Side-chain replacements in a nanobody against a putative transcriptional regulator from Hyella patelloides

The surface that the nanobody covers is formed by the ends of two helices and the loops that follow them, and it mixes hydrophobic side chains with polar groups and exposed backbone. It belongs to a putative transcriptional regulator from Hyella patelloides, of which the sequence below may be a single domain. All structures and outcomes here are computed, and no judgment of binding has been checked by experiment.

Target sequence: MTRKFMNKRKELGLTQRQVAEAVGVTVQTVSNWETGLYNPKLTLEQVDKLCQVLQSDIKEVKEMFVS

Starting nanobody sequence: QVQLVESGGGLVQAGGSLRLSCAASGRTFSINAMGWFRQAQGKEREFVATIPFGIDLTYYTNSVKGRFTISRDDATNTVYLQMNSLKPEDTAIYYCAANVSKFPYGLRKAEKYDYWGQGTQVTVSS

Predicted structure:
């Protein structure tokens, strides 16, 4: 299953690097999120940053990572 | 309480540029994001650009990407909208808005902004 996260990132016009730098993870980590290899395991601060990056609330962000 | 004052609007020929400014005053410490909206005559107010203060990213409506740039000067609590390659369809009243009391996501939606400026007219002649 293709993850909705990649579609949202592209819709917003963001690179994987922009997401990685804003959240505080590696570009490879963001790539692994998109391929479905790994689920995000984030601190609360990183979750807040991810919601801001994706311009989405936590419910919407959770849905983006459902396989 | 936050007050927002826009400036820099005016008349410009198509292909020209304008720079809008929005100066925030009052309890500016509490601002989480600032953005620009516009309203053309007979149309609904639409999102243009926003800058959340907690991350180093900016967001734009598709019709202005590559032409408009939102930026922030932290020292002066001022946000700018640099508008290049202006088109007649960019003609509108431009409003500055500030997010204070809500989480700074979903910022394309006008209801996410607590304070609004009075607006500045931008007119682009053909």
């Amino acid at each position: 299953m293709t993850r909705k996260f990649m579609n949202k990132r592209k819709e917003l016009g963001l690179t994987q690097r922009q997401v990685a730098e804003a959240v505080g993870v590696t570009v490879q980590t963001v790539s692994n999120w998109e391929t479905g290899l790994y689920n995000p395991k984030l601190t609360l601060e990183q979750v807040d940053k991810l919601c801001q990056v994706l311009q989405s609330d936590i419910k919407e962000v959770k849905e983006m990572f459902v396989s | 309480q936050v007050q927002l004052v826009e400036s820099g609007g005016g008349l410009v020929q198509a292909g020209g540029s304008l720079r809008l400014s929005c100066a925030a005053s009052g309890r500016t410490f509490s601002i989480n994001a600032m953005g620009w909206f516009r309203q053309a005559q007979g149309k609904e107010r639409e999102f243009v650009a926003t800058i959340p203060f907690g991350i180093d990213l900016t967001y734009y409506t598709n019709s202005v990407k590559g032409r408009f740039t939102i930026s922030r000067d932290d020292a002066t609590n001022t946000v700018y909208l640099q508008m290049n390659s202006l088109k007649p369809e960019d003609t509108a009243i431009y409003y500055c808005a500030a997010n204070v009391s809500k989480f700074p996501y979903g910022l394309r939606k006008a209801e996410k902004y607590d304070y609004w400026g009075q607006g500045t007219q931008v007119t682009v002649s053909s």

Residues are numbered sequentially along each chain, without an antibody numbering scheme. In the starting model, the binder's CDR2 loop lies against the target's Leu12, Leu14, Gln18, Lys49, Gln52, Val53 and Gln55. Its CDR3 loop meets Gln52 and the target loop running through Gln55, Ser56 and Asp57. Each trial makes one or more replacements in the best design so far and is judged against it.

(1) The first trial is L107I. The binder's Leu107, in CDR3, rests against the target's Gln55 and hydrogen-bonds to it through its backbone. The variant ranks worse. It has no reliable modelled pose, so its contacts are unknown. Isoleucine is equally hydrophobic but branches closer to the backbone, which suggests that shape matters here.

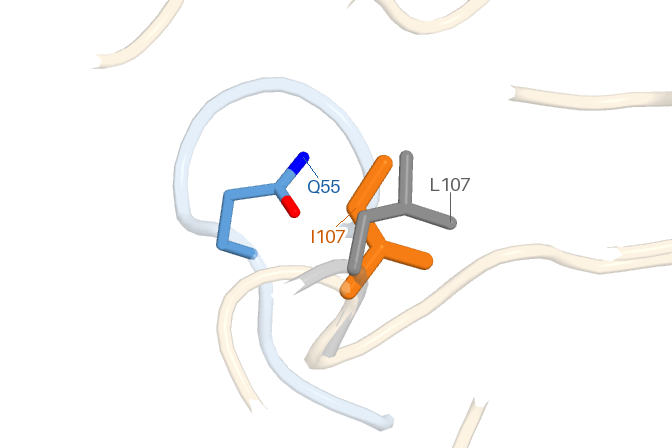
L107I beside the target's Gln55, with the old side chain in gray, the new one in orange and target residues in blue. Throughout, dashed lines are the polar contacts of just the one model drawn; only those that persist from model to model count as bonds in the text.

(2) Y59R + G106R + L107E alters both loops. The binder's Tyr59 lies on the target's Leu12, Val53 and Gln55 and hydrogen-bonds to the backbone of Gln52 and Val53, while binder Gly106 and Leu107 bond to Gln55 through their backbones. The combination is predicted to destabilize the complex severely, and no trustworthy pose emerges. Charges may be unwelcome at these closely fitted positions, but their effects cannot be separated.

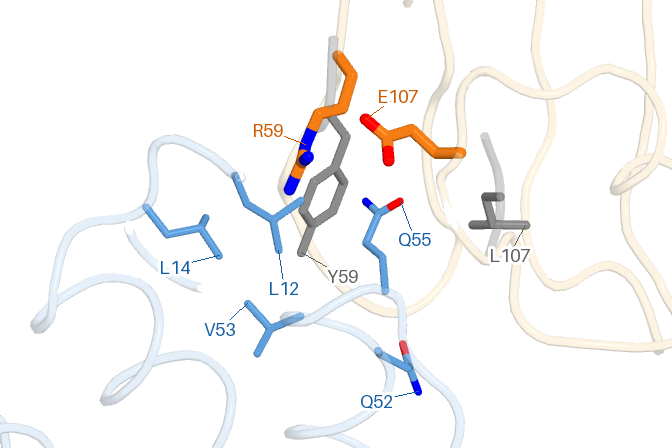
Y59R and L107E with the target's Leu12, Leu14, Gln52, Val53 and Gln55.

(3) G54D + Y59K + P104L replaces the tyrosine along with binder Gly54, whose backbone bonds to the target's Lys49, and Pro104, which touches Gln52 and makes a backbone hydrogen bond to Gln55. This design ranks far worse and cannot be placed with confidence. Loss of the aromatic ring could be responsible, as could loss of the backbone shapes that glycine and proline favor.

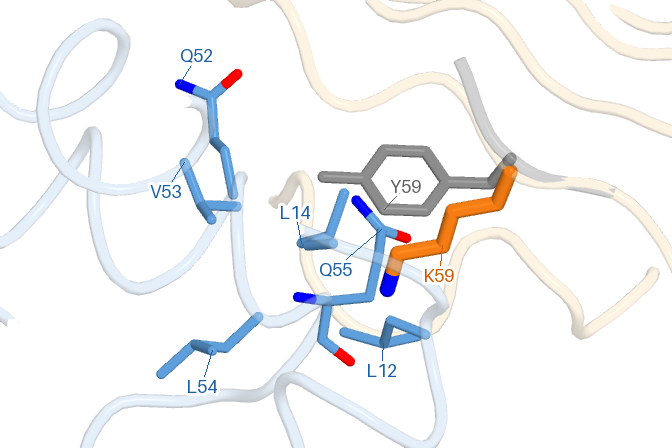
Y59K laid onto the earlier design's pose, near the target's Leu12, Leu14, Gln52, Val53 and Gln55.

(4) In I55G + D56K + V100S, only the binder's Ile55 has steady contacts, lying against the target's Gln52 and Val53; binder Asp56 and Val100 have none. The replacements are predicted to destabilize the complex, and the pose is uncertain. Removing a hydrophobic side chain is the most direct explanation, although the other changes could affect loop shape.

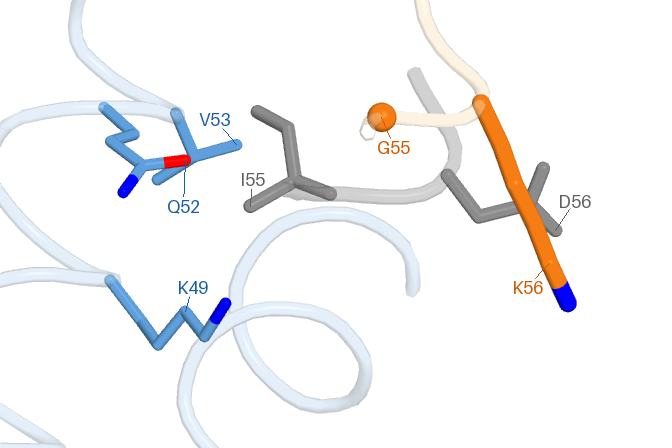
I55G and D56K with the target's Lys49, Gln52 and Val53.

(5) Y59L + G106M + L107T exchanges the binder's tyrosine over target Leu12 and Val53, and the glycine and leucine that bond to target Gln55. A far worse ranking follows, with no dependable pose. Leucine lacks tyrosine's reach and flat face, and threonine branches near the backbone as isoleucine does, but no single cause is isolated.

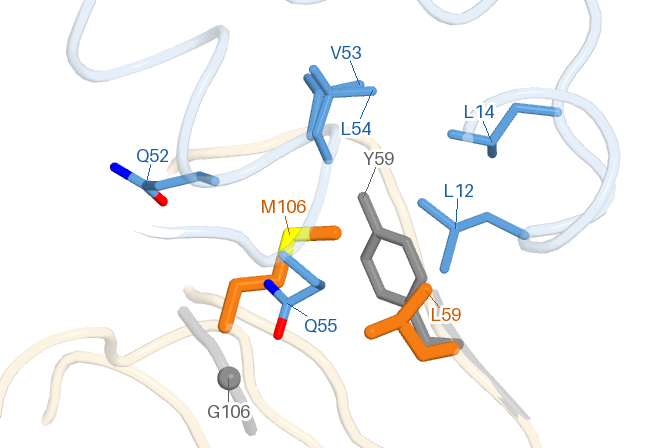
Y59L and G106M laid onto the earlier design's pose, near the target's Leu12, Leu14, Gln52, Val53 and Gln55.

(6) G54T adds a side chain to the binder glycine whose backbone bonds to the target's Lys49. The ranking is about the same, and the replacement is not kept. Thr54 preserves that bond and adds one to target Gln52. Elsewhere, binder Lys65 bonds to the backbone of target Glu11, while Tyr59 loses its packing against Val53. There appears to be room for a small polar side chain, with gains and losses perhaps cancelling.

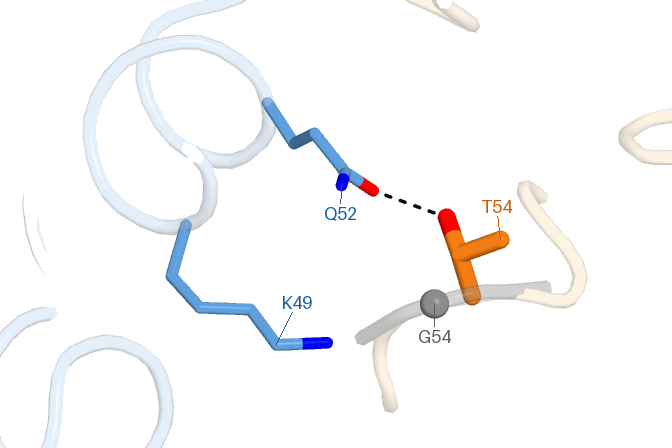
G54T with the target's Lys49 and Gln52.

(7) I55V + Y59R + Y105N changes the binder's Ile55 and Tyr59, both touching target Val53, and Tyr105, which lies along the target's Gln55, Ser56 and Asp57. The variant ranks far worse and its placement is unresolved. Every replacement removes hydrophobic surface, so any of them could contribute.

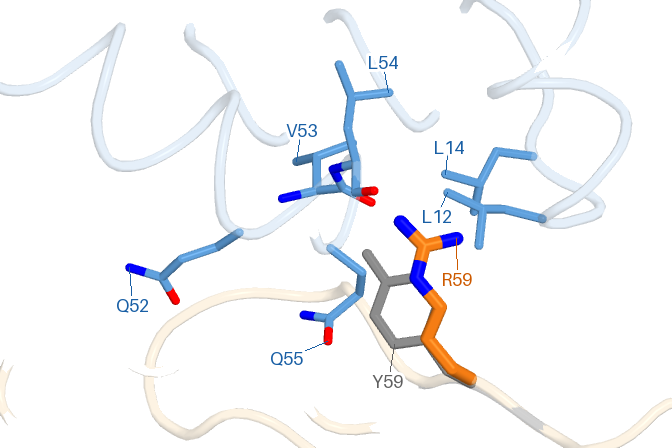
Y59R laid onto the earlier design's pose, near the target's Leu12, Leu14, Gln52, Val53 and Gln55.

(8) I55G alone removes the binder side chain that covers the target's Gln52 and Val53. It ranks worse, again without a reliable pose. This replacement is therefore enough to produce a setback like that of trial 4, probably through lost packing or a more flexible CDR2.

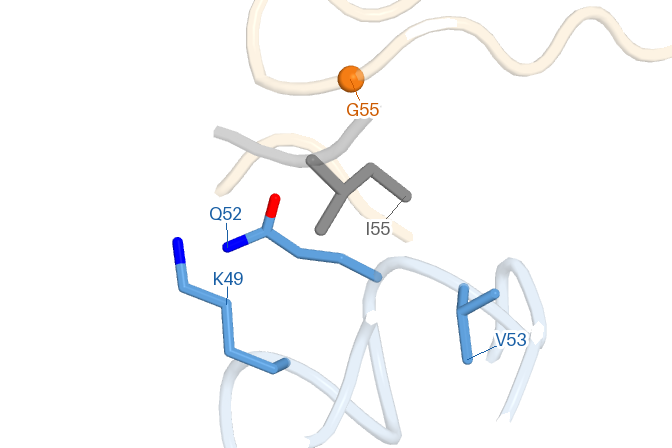
I55G with the target's Lys49, Gln52 and Val53.

(9) P52F + G54S + Y105F involves the binder's Pro52, which only grazes target Gln52 and Gln55, Gly54, bonded to Lys49, and Tyr105, lying along Gln55 to Asp57. Strong destabilization of the complex is predicted, and no pose is dependable. A bulky ring in place of proline might distort CDR2, but the result cannot condemn any one replacement.

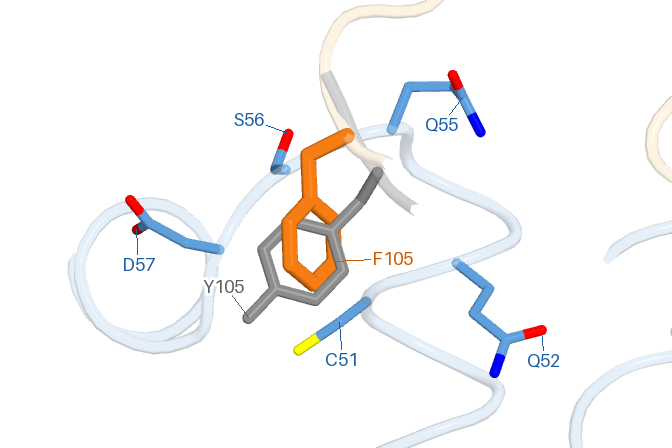
Y105F with the target's Cys51, Gln52, Gln55, Ser56 and Asp57.

(10) Y59R, made alone, replaces the binder ring that covers the target's Leu12, Val53 and Gln55, along with the hydroxyl that bonds to the target backbone. The design ranks far worse and has no credible pose. A flexible, charged side chain is presumably a poor match for this largely hydrophobic patch, which could by itself account for trials 2 and 7.

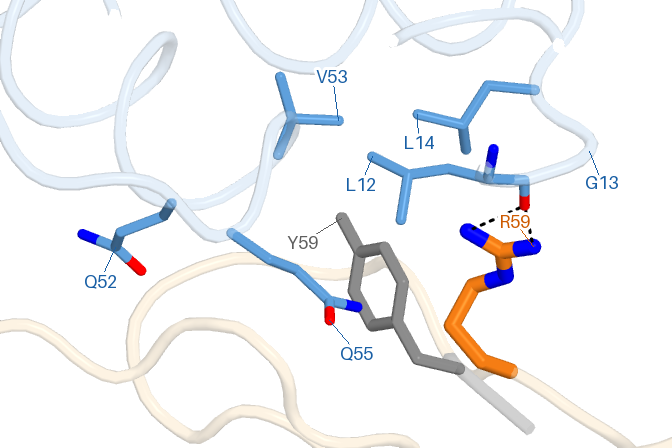
Y59R with the target's Leu12, Gly13, Leu14, Gln52, Val53 and Gln55.

(11) I55V + Y59D + L107Q shortens the binder's Ile55 and Tyr59, which share the target's Val53, and puts an amide in place of Leu107 at target Gln55. The complex is predicted to be greatly destabilized, with its geometry left uncertain. Aspartate is a plausible culprit, since it would bring a negative charge near hydrophobic groups and backbone carbonyls, though it is not tested alone.

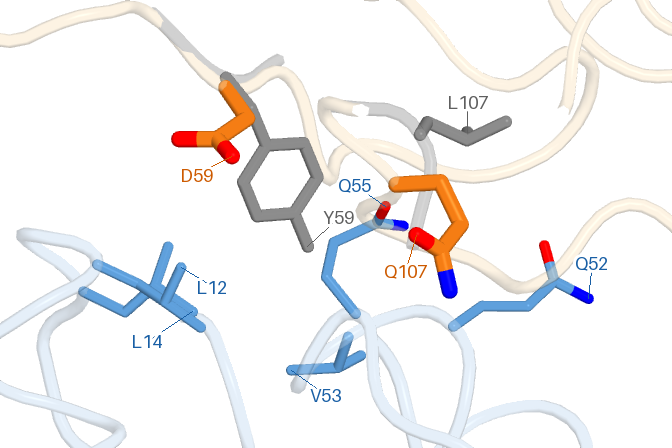
Y59D and L107Q laid onto the earlier design's pose, near the target's Leu12, Leu14, Gln52, Val53 and Gln55.

(12) Y105V substitutes a small branched side chain for the binder tyrosine lying along the target's Gln55, Ser56 and Asp57. It ranks better and becomes the best design so far. Val105 keeps Gln55 and Ser56, gives up Asp57, and reaches Cys51 and Gln52; binder Tyr59 now also touches target Leu14. A compact hydrophobic group seems to fit against the end of the helix more closely than the large ring does.

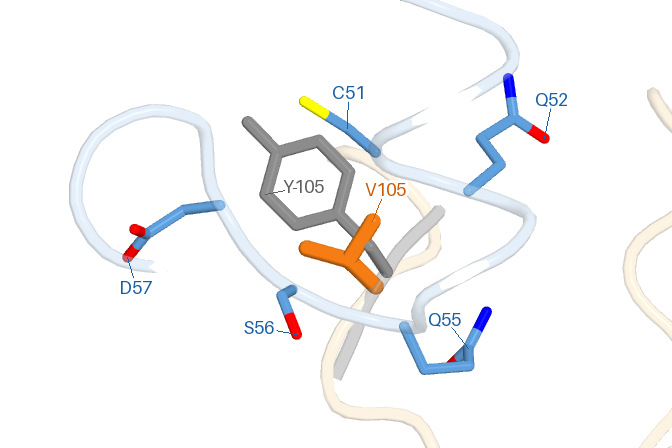
Y105V with the target's Cys51, Gln52, Gln55, Ser56 and Asp57.

(13) Y59S + V105S + L107Q puts polar residues in place of the binder's Tyr59, on the target's hydrophobic patch, the new Val105, beside Cys51, and Leu107, on Gln55. The variant ranks far worse than the Val105 design and yields no reliable pose. Packing is probably lost in both loops, in proportions that cannot be told.

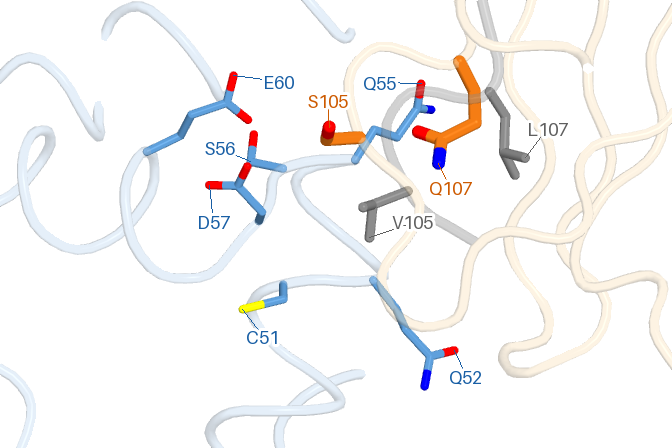
V105S and L107Q with the target's Cys51, Gln52, Gln55, Ser56, Asp57 and Glu60.

(14) Y59V replaces only the binder tyrosine that spans the target's Leu12, Leu14, Val53 and Gln55. It is predicted to destabilize the complex sharply, leaving the pose in doubt. Hydrophobicity alone thus seems insufficient here, since valine is likely too short to cover the patch.

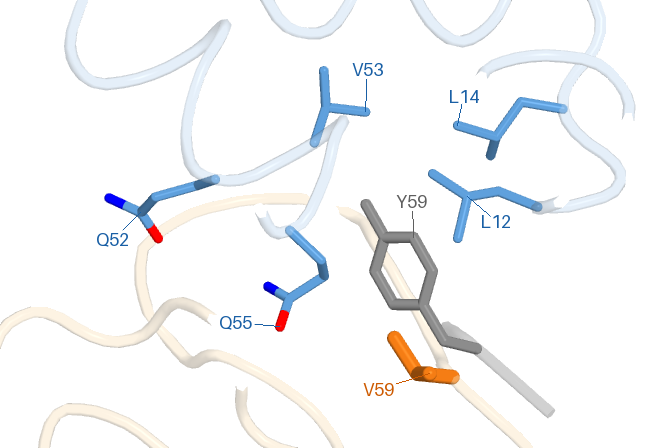
Y59V with the target's Leu12, Leu14, Gln52, Val53 and Gln55.

(15) P52Y + G106K + L107N changes the binder's Pro52, in faint contact with target Gln52 and Gln55, and Gly106 and Leu107, whose backbones bond to Gln55. The ranking is far worse, and the binder cannot be placed reliably. Tyr59 is intact, so the damage may come from distorting CDR2 or from disturbing the CDR3 backbone.

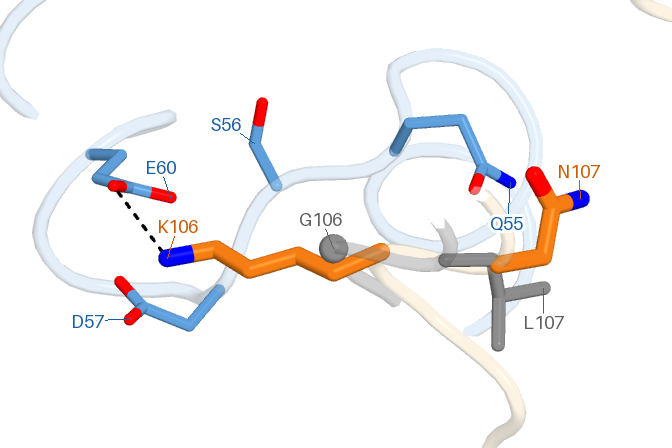
G106K and L107N with the target's Gln55, Ser56, Asp57 and Glu60.

(16) I55L + Y59F + G106N alters the binder's Ile55, on target Gln52 and Val53, Tyr59, on the hydrophobic patch, and Gly106, bonded to Gln55. The predicted stability is essentially unchanged, and the Val105 design is retained. Leu55 keeps the isoleucine's contacts, and Phe59 keeps the ring's packing without the hydroxyl's hydrogen bonds. Asn106 preserves the backbone bonds and adds a hydrogen bond to target Glu60. The ring appears to matter more than its hydroxyl, although the new bond may mask a loss.

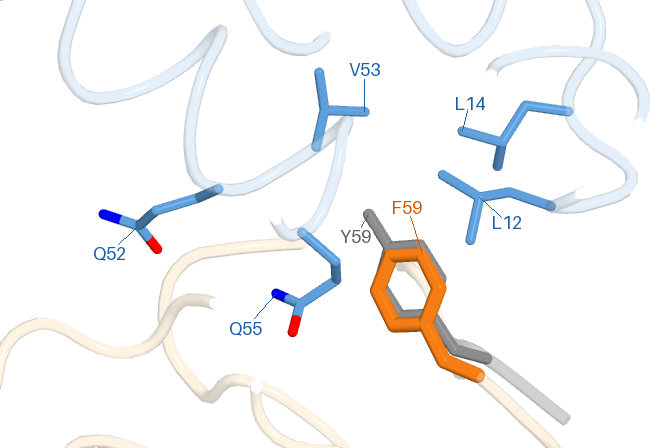
Y59F with the target's Leu12, Leu14, Gln52, Val53 and Gln55.

(17) G54S + Y59F + G106H replaces the binder glycines bonded to the target's Lys49 and Gln55, and the tyrosine bonded to the backbone of Gln52 and Val53. The set is predicted to stabilize the complex and is carried forward. Ser54 keeps the bond to Lys49 and adds one to Gln52, while Phe59 covers Leu12, Val53 and Gln55 but not Leu14. His106 still bonds to Gln55 through its backbone, though no longer to that residue's backbone, and it also rests on Ser56 and hydrogen-bonds to Glu60. The added polar contacts may explain the gain, but no replacement can be credited individually.

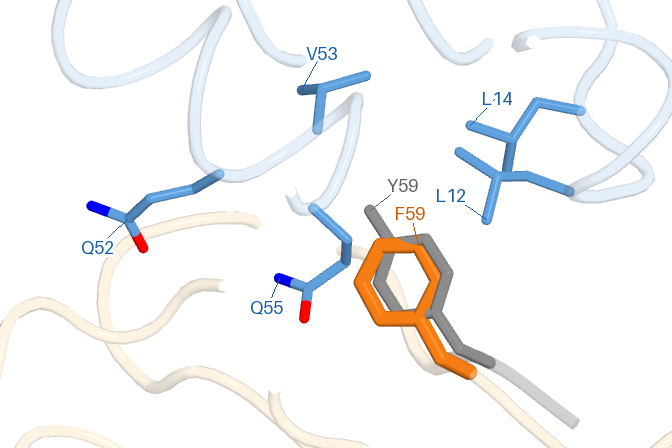
Y59F with the target's Leu12, Leu14, Gln52, Val53 and Gln55.

(18) F59Y + K102S + F103M changes the binder's Phe59, on target Leu12, Val53 and Gln55, Lys102, which has no steady contact, and Phe103, which in this design lies on Asp48, Cys51 and Gln52. The variant ranks better and is kept. Tyr59 regains the hydrogen bonds to the backbone of Gln52 and Val53, Ser102 makes no lasting contact, and Met103 touches Asp48 and Cys51 but not Gln52. The restored hydroxyl is a plausible reason, although the CDR3 changes may share in the effect.

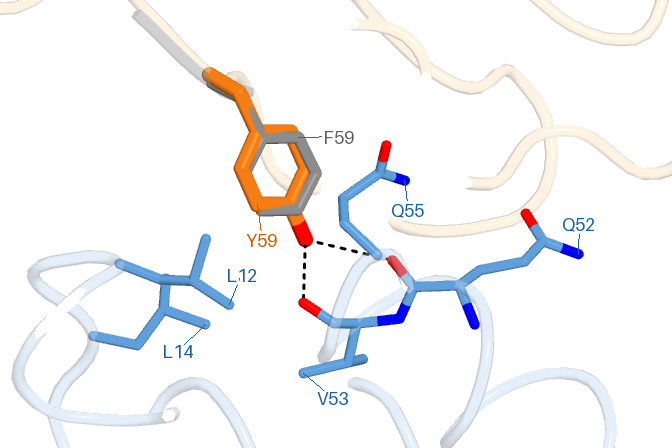
F59Y with the target's Leu12, Leu14, Gln52, Val53 and Gln55.

The best design overall carries G54S + K102S + F103M + Y105V + G106H. It ranks far better than the starting nanobody, and its interface is predicted with confidence.

Final sequence: QVQLVESGGGLVQAGGSLRLSCAASGRTFSINAMGWFRQAQGKEREFVATIPFSIDLTYYTNSVKGRFTISRDDATNTVYLQMNSLKPEDTAIYYCAANVSSMPVHLRKAEKYDYWGQGTQVTVSS

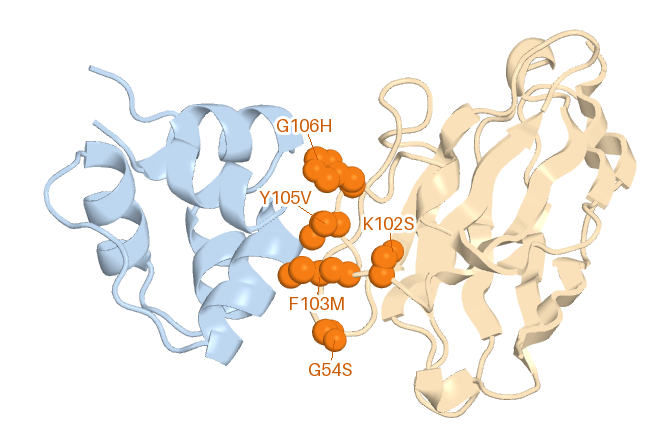
The final complex, with the target in pale blue, the binder in pale orange and the side chains that differ from the start as orange spheres.

Against this target, the predictions favor an aromatic ring at binder position 59, covering the target's Leu12, Val53 and Gln55. Tyrosine also bonds to the exposed backbone of Gln52 and Val53, and phenylalanine is tolerated in combination. Every non-aromatic variant ranks far worse, with arginine and valine tested alone. Position 55 appears to need a hydrophobic side chain such as isoleucine or leucine, and glycine is disfavored there. Binder Leu57, never varied, extends the packing to the target's Leu14, Gln18 and Ala22. Position 54 accepts a small hydroxyl-bearing residue while its backbone holds Lys49, although serine's bond to Gln52 does not persist in the final model.

In CDR3, the predictions favor keeping the backbone hydrogen bonds from positions 104, 106 and 107 to the target's Gln55. Valine is preferred over tyrosine at 105, beside Cys51, and methionine or phenylalanine at 103 can cover Asp48 and Cys51. Histidine or asparagine at 106 can donate a hydrogen bond to Glu60. Leucine is best left at 107, where even isoleucine ranks worse. Replacing binder Pro52 or Pro104, or placing long basic side chains at 106, also calls for caution, though these changes appear only in combinations that rank far worse.